Side-chain replacements in a nanobody against a Schistosoma fibronectin type-III protein

The target was a fibronectin type-III domain-containing protein from Schistosoma.

Target sequence: VKPPECSKPTAPSTPVNIKIIIIPPESPSSKSKLHITWQQPDDIPVTNFYIELKPSNSKTWQDVSADFTITEPDAILPTDNLQEFVSYEFRVIAENEAGKSLPSIPSNSIELGRYDQRKVMIGLNKSEFRGCLSIM

Starting nanobody binder, numbered sequentially like the target: QVQLVEYGGGSVQAGGYLRLSCVASGSISSIYWMGWYRQAPGKERELVASIFRNGKTDYADSVKGRFTISRDNAKNTVYLQMNSLKPEDTAVYYCAAVTEENPNVVYWGQGTQVTVSS

The predicted pose of the binder on its target:
């Protein structure tokens, strides 16, 4: 029996359901991270994912995954190069040997520093928030 | 809004064990990430262990192999099993959580004291 004329390899489907959450800093001297997750709507194989971001007011996307190999539908991103109080959106591109998907619909925006821990934490908020320090 | 309450703190001798629990209540259907932090007197608060809803975990180097984080999603509870305790583990331990609905907001518990005497 001949191998089936296999289904022609196809580029992956566009990722969907992009979600981003903050991961709190490991210590006051470190920066928070972002956990981004998404889903593939079918079983077409994916060998790699790319993540792009932009400030919400911008039309220019930049790749922020160049230093990572991403093979699972999630990633943890550093925030070292992100500005506090700027809103960002993210999108994801899937790739296999047949090519790349279209970029996903952008995630909801997320803003570092707007979450204002002082107002929502129970019991500890006051002691933690004395301090971005009394440095001008 | 989410409330977190820690249980299980206390005093133990070096080499002993304790199990902490953190019970979440309120609008909790979407708790995505939970973690344990600790703060010893005169030191910065530090992340000890964390767990995502899917079960992926992470640990500070100082506790790897001795502490185990786990969670029971049905009870919205996270546990920290602390074995081979050292005096250096003495601290107030705090539970933290992040939800999908409020991805910019970290909820904190009030803390529970752990004291390890030599």
């Amino acid at each position: 029996v001949k191998p089936p004329e296999c289904s022609k390899p196809t580029a992956p489907s566009t990722p969907v359901n992009i979600k981003i959450i903050i991961i709190p800093p490991e210590s006051p001297s470190s920066k928070s991270k972002l956990h981004i997750t998404w889903q593939q709507p079918d079983d077409i194989p994916v060998t790699n994912f790319y993540i792009e971001l932009k400030p919400s007011n911008s039309k220019t996307w930049q790749d922020v995954s160049a230093d990572f190999t991403i093979t699972e539908p999630d990633a943890i991103l550093p925030t070292d190069n992100l500005q506090e109080f700027v809103s960002y959106e993210f999108r994801v591109i899937a790739e296999n040997e047949a090519g790349k998907s279209l970029p996903s619909i952008p995630s909801n925006s997320i803003e570092l520093g707007r979450y204002d821990q002082r107002k929502v934490m129970i019991g500890l908020n006051k002691s933690e928030f004395r301090g971005c320090l009394s440095i001008m | 809004q989410v409330q977190l309450v820690e249980y299980g703190g206390g005093s133990v001798q070096a080499g002993g064990y304790l199990r902490l629990s953190c019970v979440a209540s309120g609008s909790i259907s979407s708790i995505y990430w939970m973690g344990w932090y600790r703060q010893a007197p005169g030191k910065e608060r530090e992340l000890v262990a964390s767990i995502f809803r899917n079960g992926k975990t992470d640990y500070a180097d100082s506790v790897k192999g001795r502490f185990t984080i786990s969670r029971d999603n049905a009870k919205n509870t996270v546990y920290l099993q602390m074995n081979s305790l050292k005096p250096e583990d003495t601290a107030v331990y705090y539970c933290a959580a992040v939800t999908e609905e409020n991805p910019n907001v970290v909820y904190w518990g009030q803390g529970t004291q752990v004291t390890v005497s030599s």

Nothing here was measured; all structures and effects on binding are computed predictions.

The first trial made the replacement V105I in the binder's CDR3, and the variant was predicted to keep roughly the same affinity. V105 had only grazed target residues I22 and Y115, and the larger isoleucine found no lasting partner. The binder moved, and its framework residue Y37 lost contact with target E26. The starting design remained the current lead.

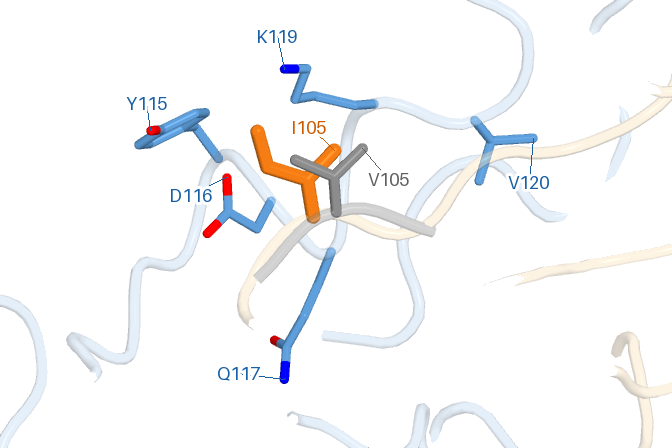
V105I, with the old side chain in gray, the new one in orange and target residues, including Y115 and Q117, in blue. Here and below, any dashes link polar atoms that lie close in one sampled model; the text goes by what most predictions agree on, which may be fewer bonds.

With F52D, in CDR2, the binder was predicted to bind the target less tightly. F52 had rested against target I23, H35 and I76, a largely nonpolar patch of strand residues, and the variant could not be placed reliably on the target. A small, charged aspartate was probably a poor cover for that surface. F52 stayed.

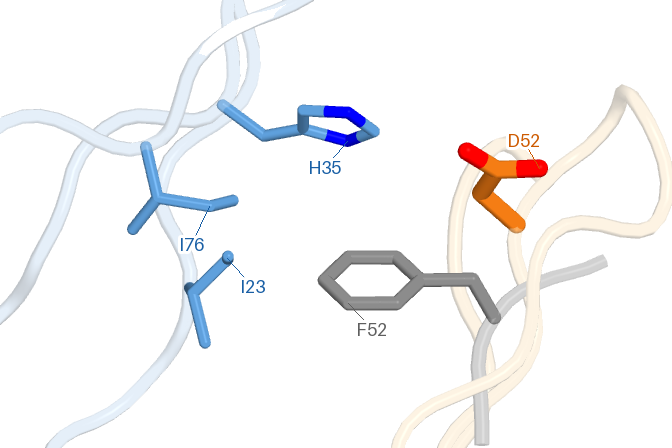
F52D with target residues I23, H35 and I76.

Y32D/W33Y/V105I, combining two CDR1 replacements with the earlier CDR3 one, made the binder far more potent at binding in the predictions. Binder D32 still touched target I21 but gave up the tyrosine's packing and hydrogen bond with H35. Y33 lay against target I23 and P24 as tryptophan had, and I105 only brushed I22. As the binder resettled, its Y37 traded a hydrogen bond to the target's P25 backbone for contact with P24. Smaller CDR1 side chains may have allowed a better fit, though neither was tested alone. This variant became the current lead.

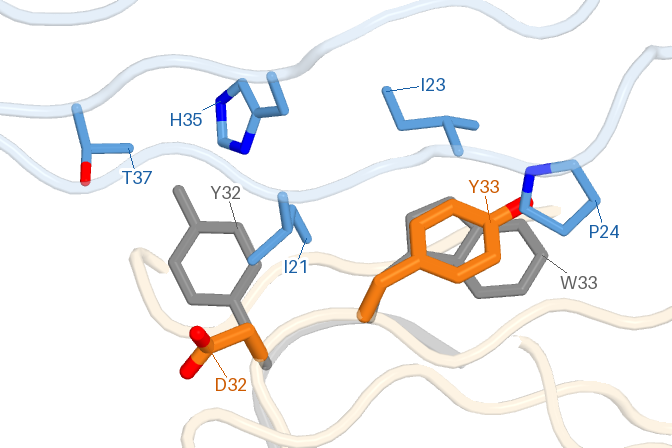
W33Y and Y32D with target residues I21, I23, P24, H35 and T37.

In terms of predicted binding, F52W was a large step backward from the current lead. Tryptophan kept the contacts with target I23, H35 and I76 and added a hydrogen bond to H35, so the contacts did not explain the loss. The larger ring may have fitted the patch awkwardly. The replacement was dropped.

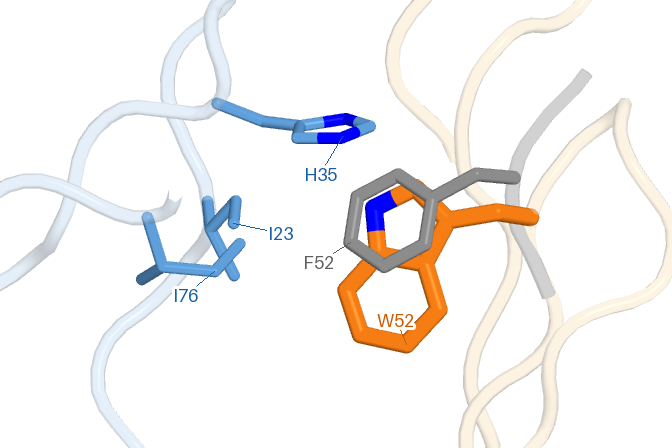
F52W with target residues I23, H35 and I76.

In the Y33S variant, predicted recognition of the target was far poorer than in the current lead. The binder's Y33 had covered target I23 and P24, where a strand runs into a loop, and with serine no dependable binding arrangement emerged. Tryptophan and tyrosine had both reached these residues, suggesting that they called for a broad ring that serine could not supply. Y33 was retained.

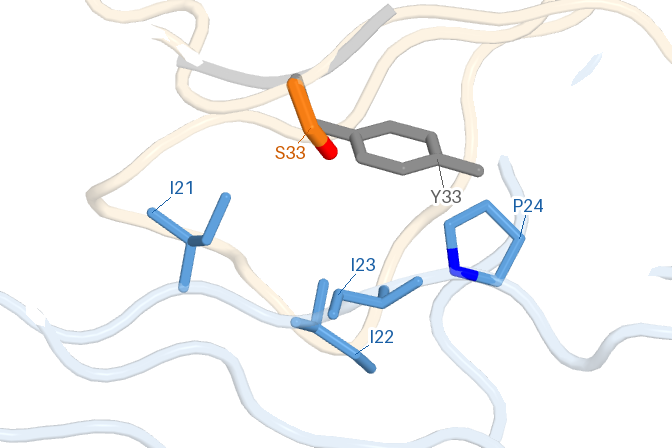
Y33S, laid onto the earlier design's pose, with target residues I21, I22, I23 and P24.

In the F52W/P103L/V106I variant, modelled recognition was much poorer. Binder W52 hydrogen-bonded to target H35 but no longer reached I23 or I76. In CDR3, L103 kept the contact with target I21 and the backbone hydrogen bond to I22 while adding K19, and I106 extended from P24 to I22 and I23. The repositioned binder also paired its D32 with target K19, brought R45 against P28 and drew D58 away from the like-charged E26. These apparent gains did not rescue it. F52W had been costly alone, so the effects of the other two remained unclear, and none was kept.

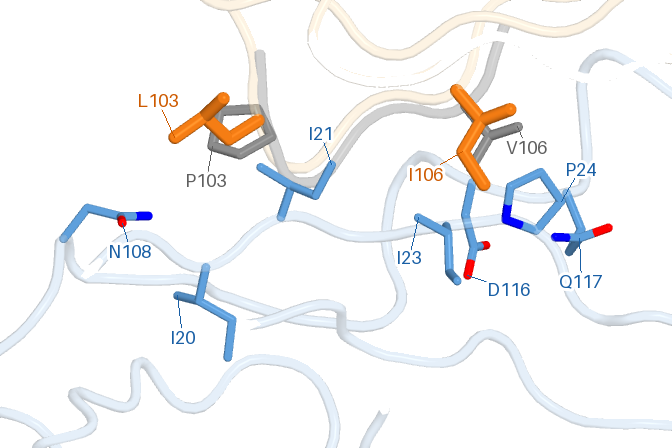
V106I and P103L with target residues including I21, I23 and P24.

The F52H/A96Q/P103A variant was predicted to lose a great deal of affinity, and its position on the target was uncertain. Binder A96, at the base of CDR3, had made no regular contact, whereas F52 had covered its nonpolar patch and P103 had met target I21 and I22. A more polar ring at 52 or a more flexible backbone at 103 could have contributed, but the effects could not be separated. The current lead stood.

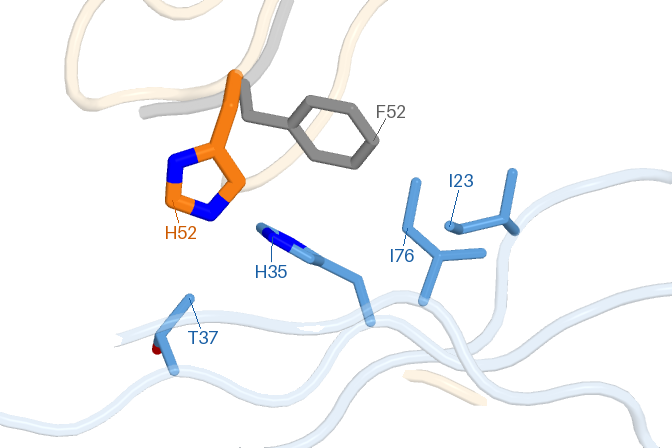
F52H, laid onto the earlier design's pose, with target residues I23, H35, T37 and I76.

With I105V, which restored the original valine, the binder appeared in the model to bind about as tightly as the current lead. A faint contact with target I22 gave way to one with Y115 as the binder adjusted. Position 105 had now made little difference in either direction, which placed the earlier gain with the Y32D/W33Y pair. I105 was left in place.

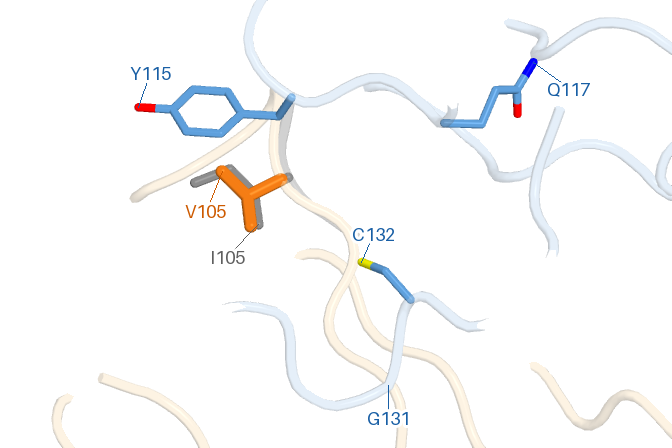
I105V with target residues Y115, Q117, G131 and C132.

N104Q, in CDR3, left the binder about equally potent in the predictions. Asparagine had touched target I110 and Y115. With the binder somewhat displaced, the longer glutamine kept I110, exchanged Y115 for R114 and hydrogen-bonded to the E111 backbone. A hydrogen bond to the target often just replaces one to water, which may be why it brought no advantage. N104 stayed.

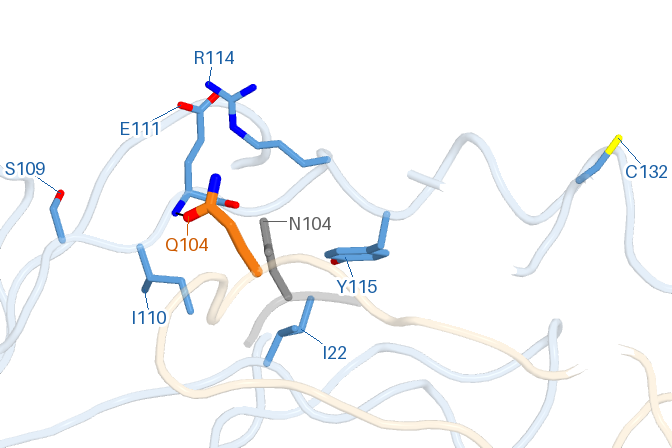
N104Q with target residues including I110, E111, R114 and Y115.

For predicted binding, P103K was a major setback relative to the current lead. Lysine preserved the contact with target I21 and the backbone hydrogen bond to I22, and also reached N108, so no lost contact accounted for the result. Proline restricts its own backbone, and it may have held CDR3 ready to pair with the target strand. P103 was kept.

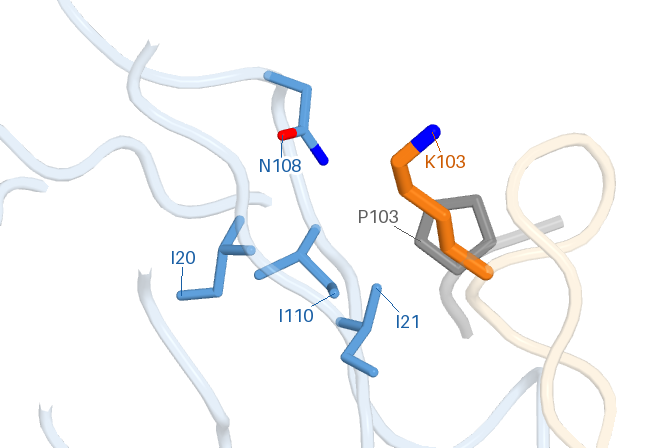
P103K with target residues I20, I21, N108 and I110.

In the R53F/A96Y/N104L variant, computed recognition fell far below that of the current lead, and no trustworthy complex was obtained. Binder R53, in CDR2, had sat near the similarly positive target K19, so removing its charge might have eased a repulsion. The trial also put a bulky ring at the non-contacting position 96 and removed the amide that had lain beside target I110 and Y115. No single replacement could be blamed, and all were discarded.

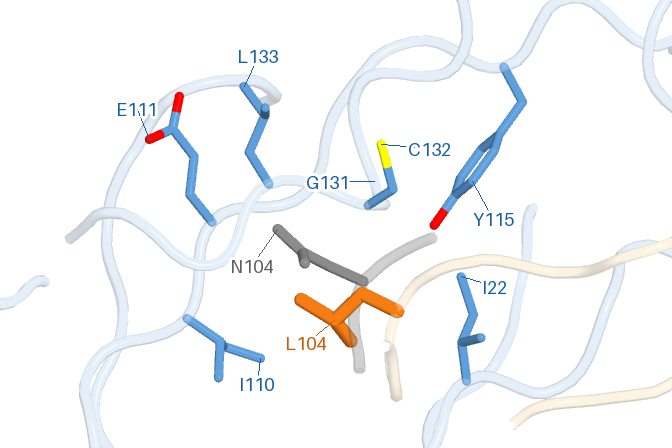
N104L with target residues including I22, I110, E111 and Y115.

In the V106L variant, predicted recognition was poorer. Leucine kept valine's contact with target P24 and added Y115, but the binder shifted and its N104 came away from target I110. The longer side chain may have gained its new neighbor at the expense of the CDR3 loop's overall fit. V106 remained.

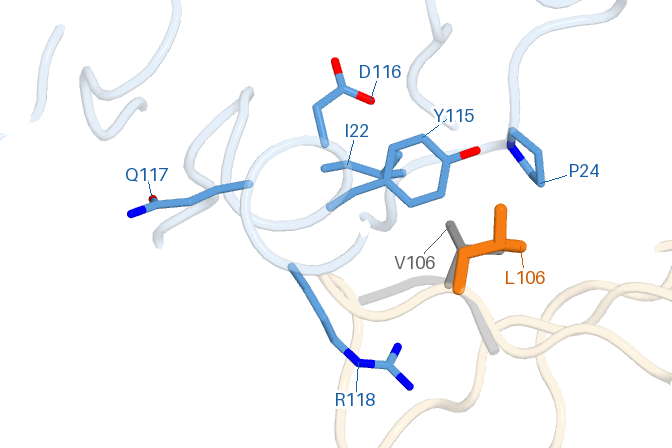
V106L with target residues including I22, P24 and Y115.

The F52Q variant of the binder lost affinity in the predictions. Glutamine touched and hydrogen-bonded to target H35 but let go of I23 and I76, while binder V98 picked up contact with target P24. As with tryptophan, a hydrogen bond to H35 did not pay off, and here the loss of cover over the isoleucines was a likely cost. F52 was again retained.

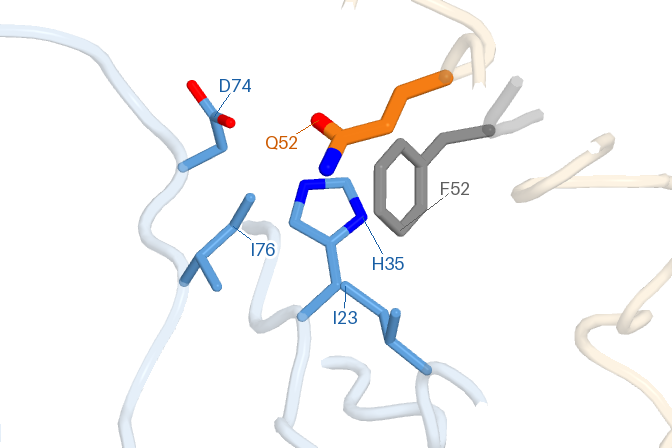
F52Q with target residues I23, H35, D74 and I76.

With N102F, in CDR3, the binder was expected to bind the target far more tightly. Neither asparagine nor phenylalanine made a persistent target contact, so direct packing did not explain the gain. The binder settled differently: its D32 gained a hydrogen bond to target H35, and its V98 gained contact with target P24 as Y37 lost its packing there. Phenylalanine may have acted indirectly, through the shape of CDR3. This variant became the current lead.

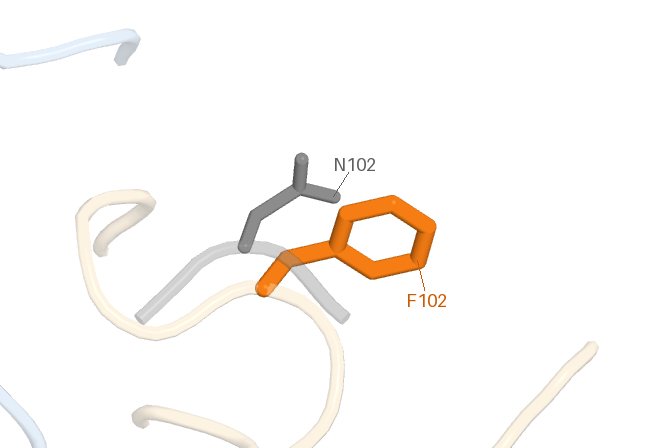
N102F, with no target residue close enough to be drawn.

D32Y/F52Y/V98I rendered the binder much less potent in the predictions, with no well-defined placement on the target. Binder D32 had engaged target I21 and H35, F52 had covered I23, H35 and I76, and V98 in CDR3 had touched I21 and P24. Each replacement added bulk against this central surface, so crowding was plausible, although the individual effects were unknown. None was carried forward.

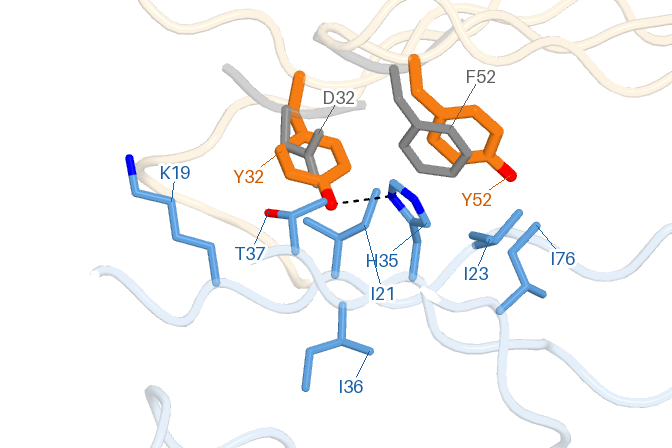
D32Y and F52Y with target residues including I21, I23, H35 and I76.

In terms of modelled binding, E100G was a long step back from the current lead. The CDR3 glutamate had lain along target K19 and formed a salt bridge with it, whereas glycine only skimmed K19 and I21. The binder moved, and its D32 took up a salt bridge with K19 but lost its hydrogen bond to H35. Binder Y37 also left target E26, and N104 lost a hydrogen bond to the E111 backbone. The glutamate probably helped position the whole binder, and glycine may also have loosened the loop. E100 stayed.

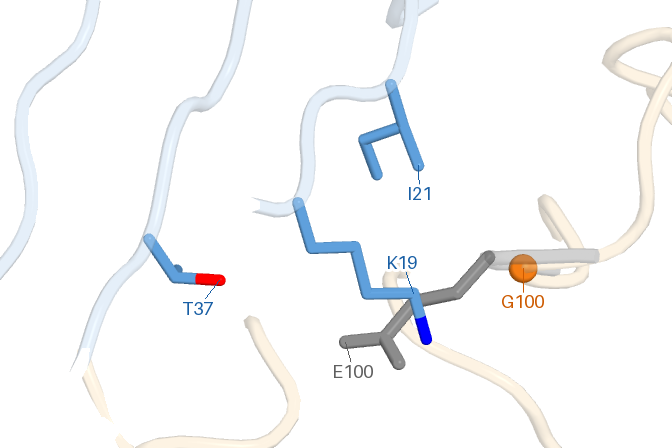
E100G with target residues K19, I21 and T37.

In the F52Y/V98H/Y107S variant, predicted recognition was much weaker than in the current lead, and the complex could not be modelled with confidence. The trial added a hydroxyl to the binder ring facing target I23, H35 and I76, put a polar histidine where valine had met I21 and P24, and removed a CDR3 tyrosine with no sustained target contact. Polar groups against these greasy surfaces may have been unfavorable, but no replacement was isolated. The current lead was unchanged.

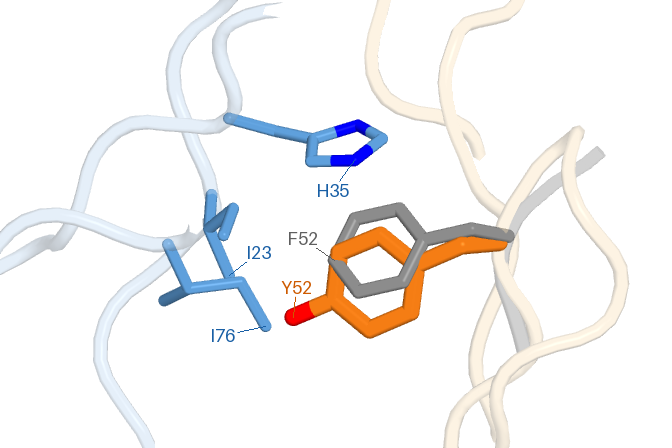
F52Y, laid onto the earlier design's pose, with target residues I23, H35 and I76.

The best design overall carried Y32D/W33Y/N102F/V105I. It was predicted to bind far better than the starting nanobody, with a confidently modelled interface.

Final sequence: QVQLVEYGGGSVQAGGYLRLSCVASGSISSIDYMGWYRQAPGKERELVASIFRNGKTDYADSVKGRFTISRDNAKNTVYLQMNSLKPEDTAVYYCAAVTEEFPNIVYWGQGTQVTVSS

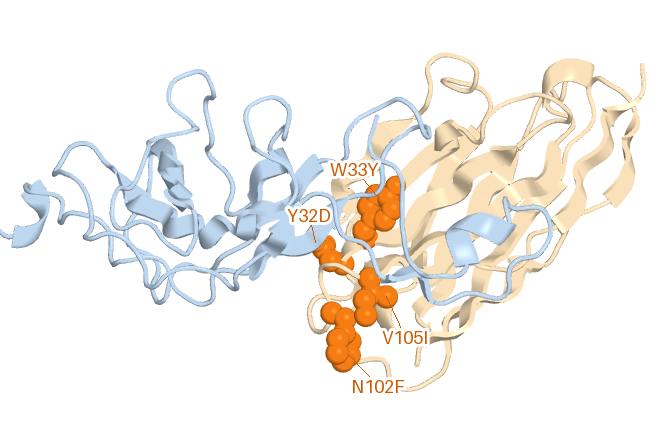
The whole final complex, with the target in pale blue, the binder in pale orange and side chains that differ from the start as orange spheres.

The predictions favored a binder that covered the target's I21, I23 and P24 and the neighboring H35 and I76 with closely fitted, mostly nonpolar side chains. On the binder, that meant phenylalanine at 52, an aromatic ring at 33, compact valines at 98 and 106, and proline at 103, whose backbone paired with target I22. Aspartate at 32 was favored together with tyrosine at 33, and phenylalanine at 102 helped without a steady contact of its own.

Around this center, the predictions favored glutamate at binder position 100, facing target K19. The final model also had binder N54 and K56 meeting target D74, and framework residues Y37, E44 and L47 holding the target loop from P24 to P28, though these were never varied. Position 104 accepted either amide, and 105 either valine or isoleucine.

The predictions argued against polar or larger side chains at 52, serine at 33, glycine at 100, lysine at 103 and leucine at 106. Extra contacts or hydrogen bonds were not in themselves a sign of better predicted binding to this target.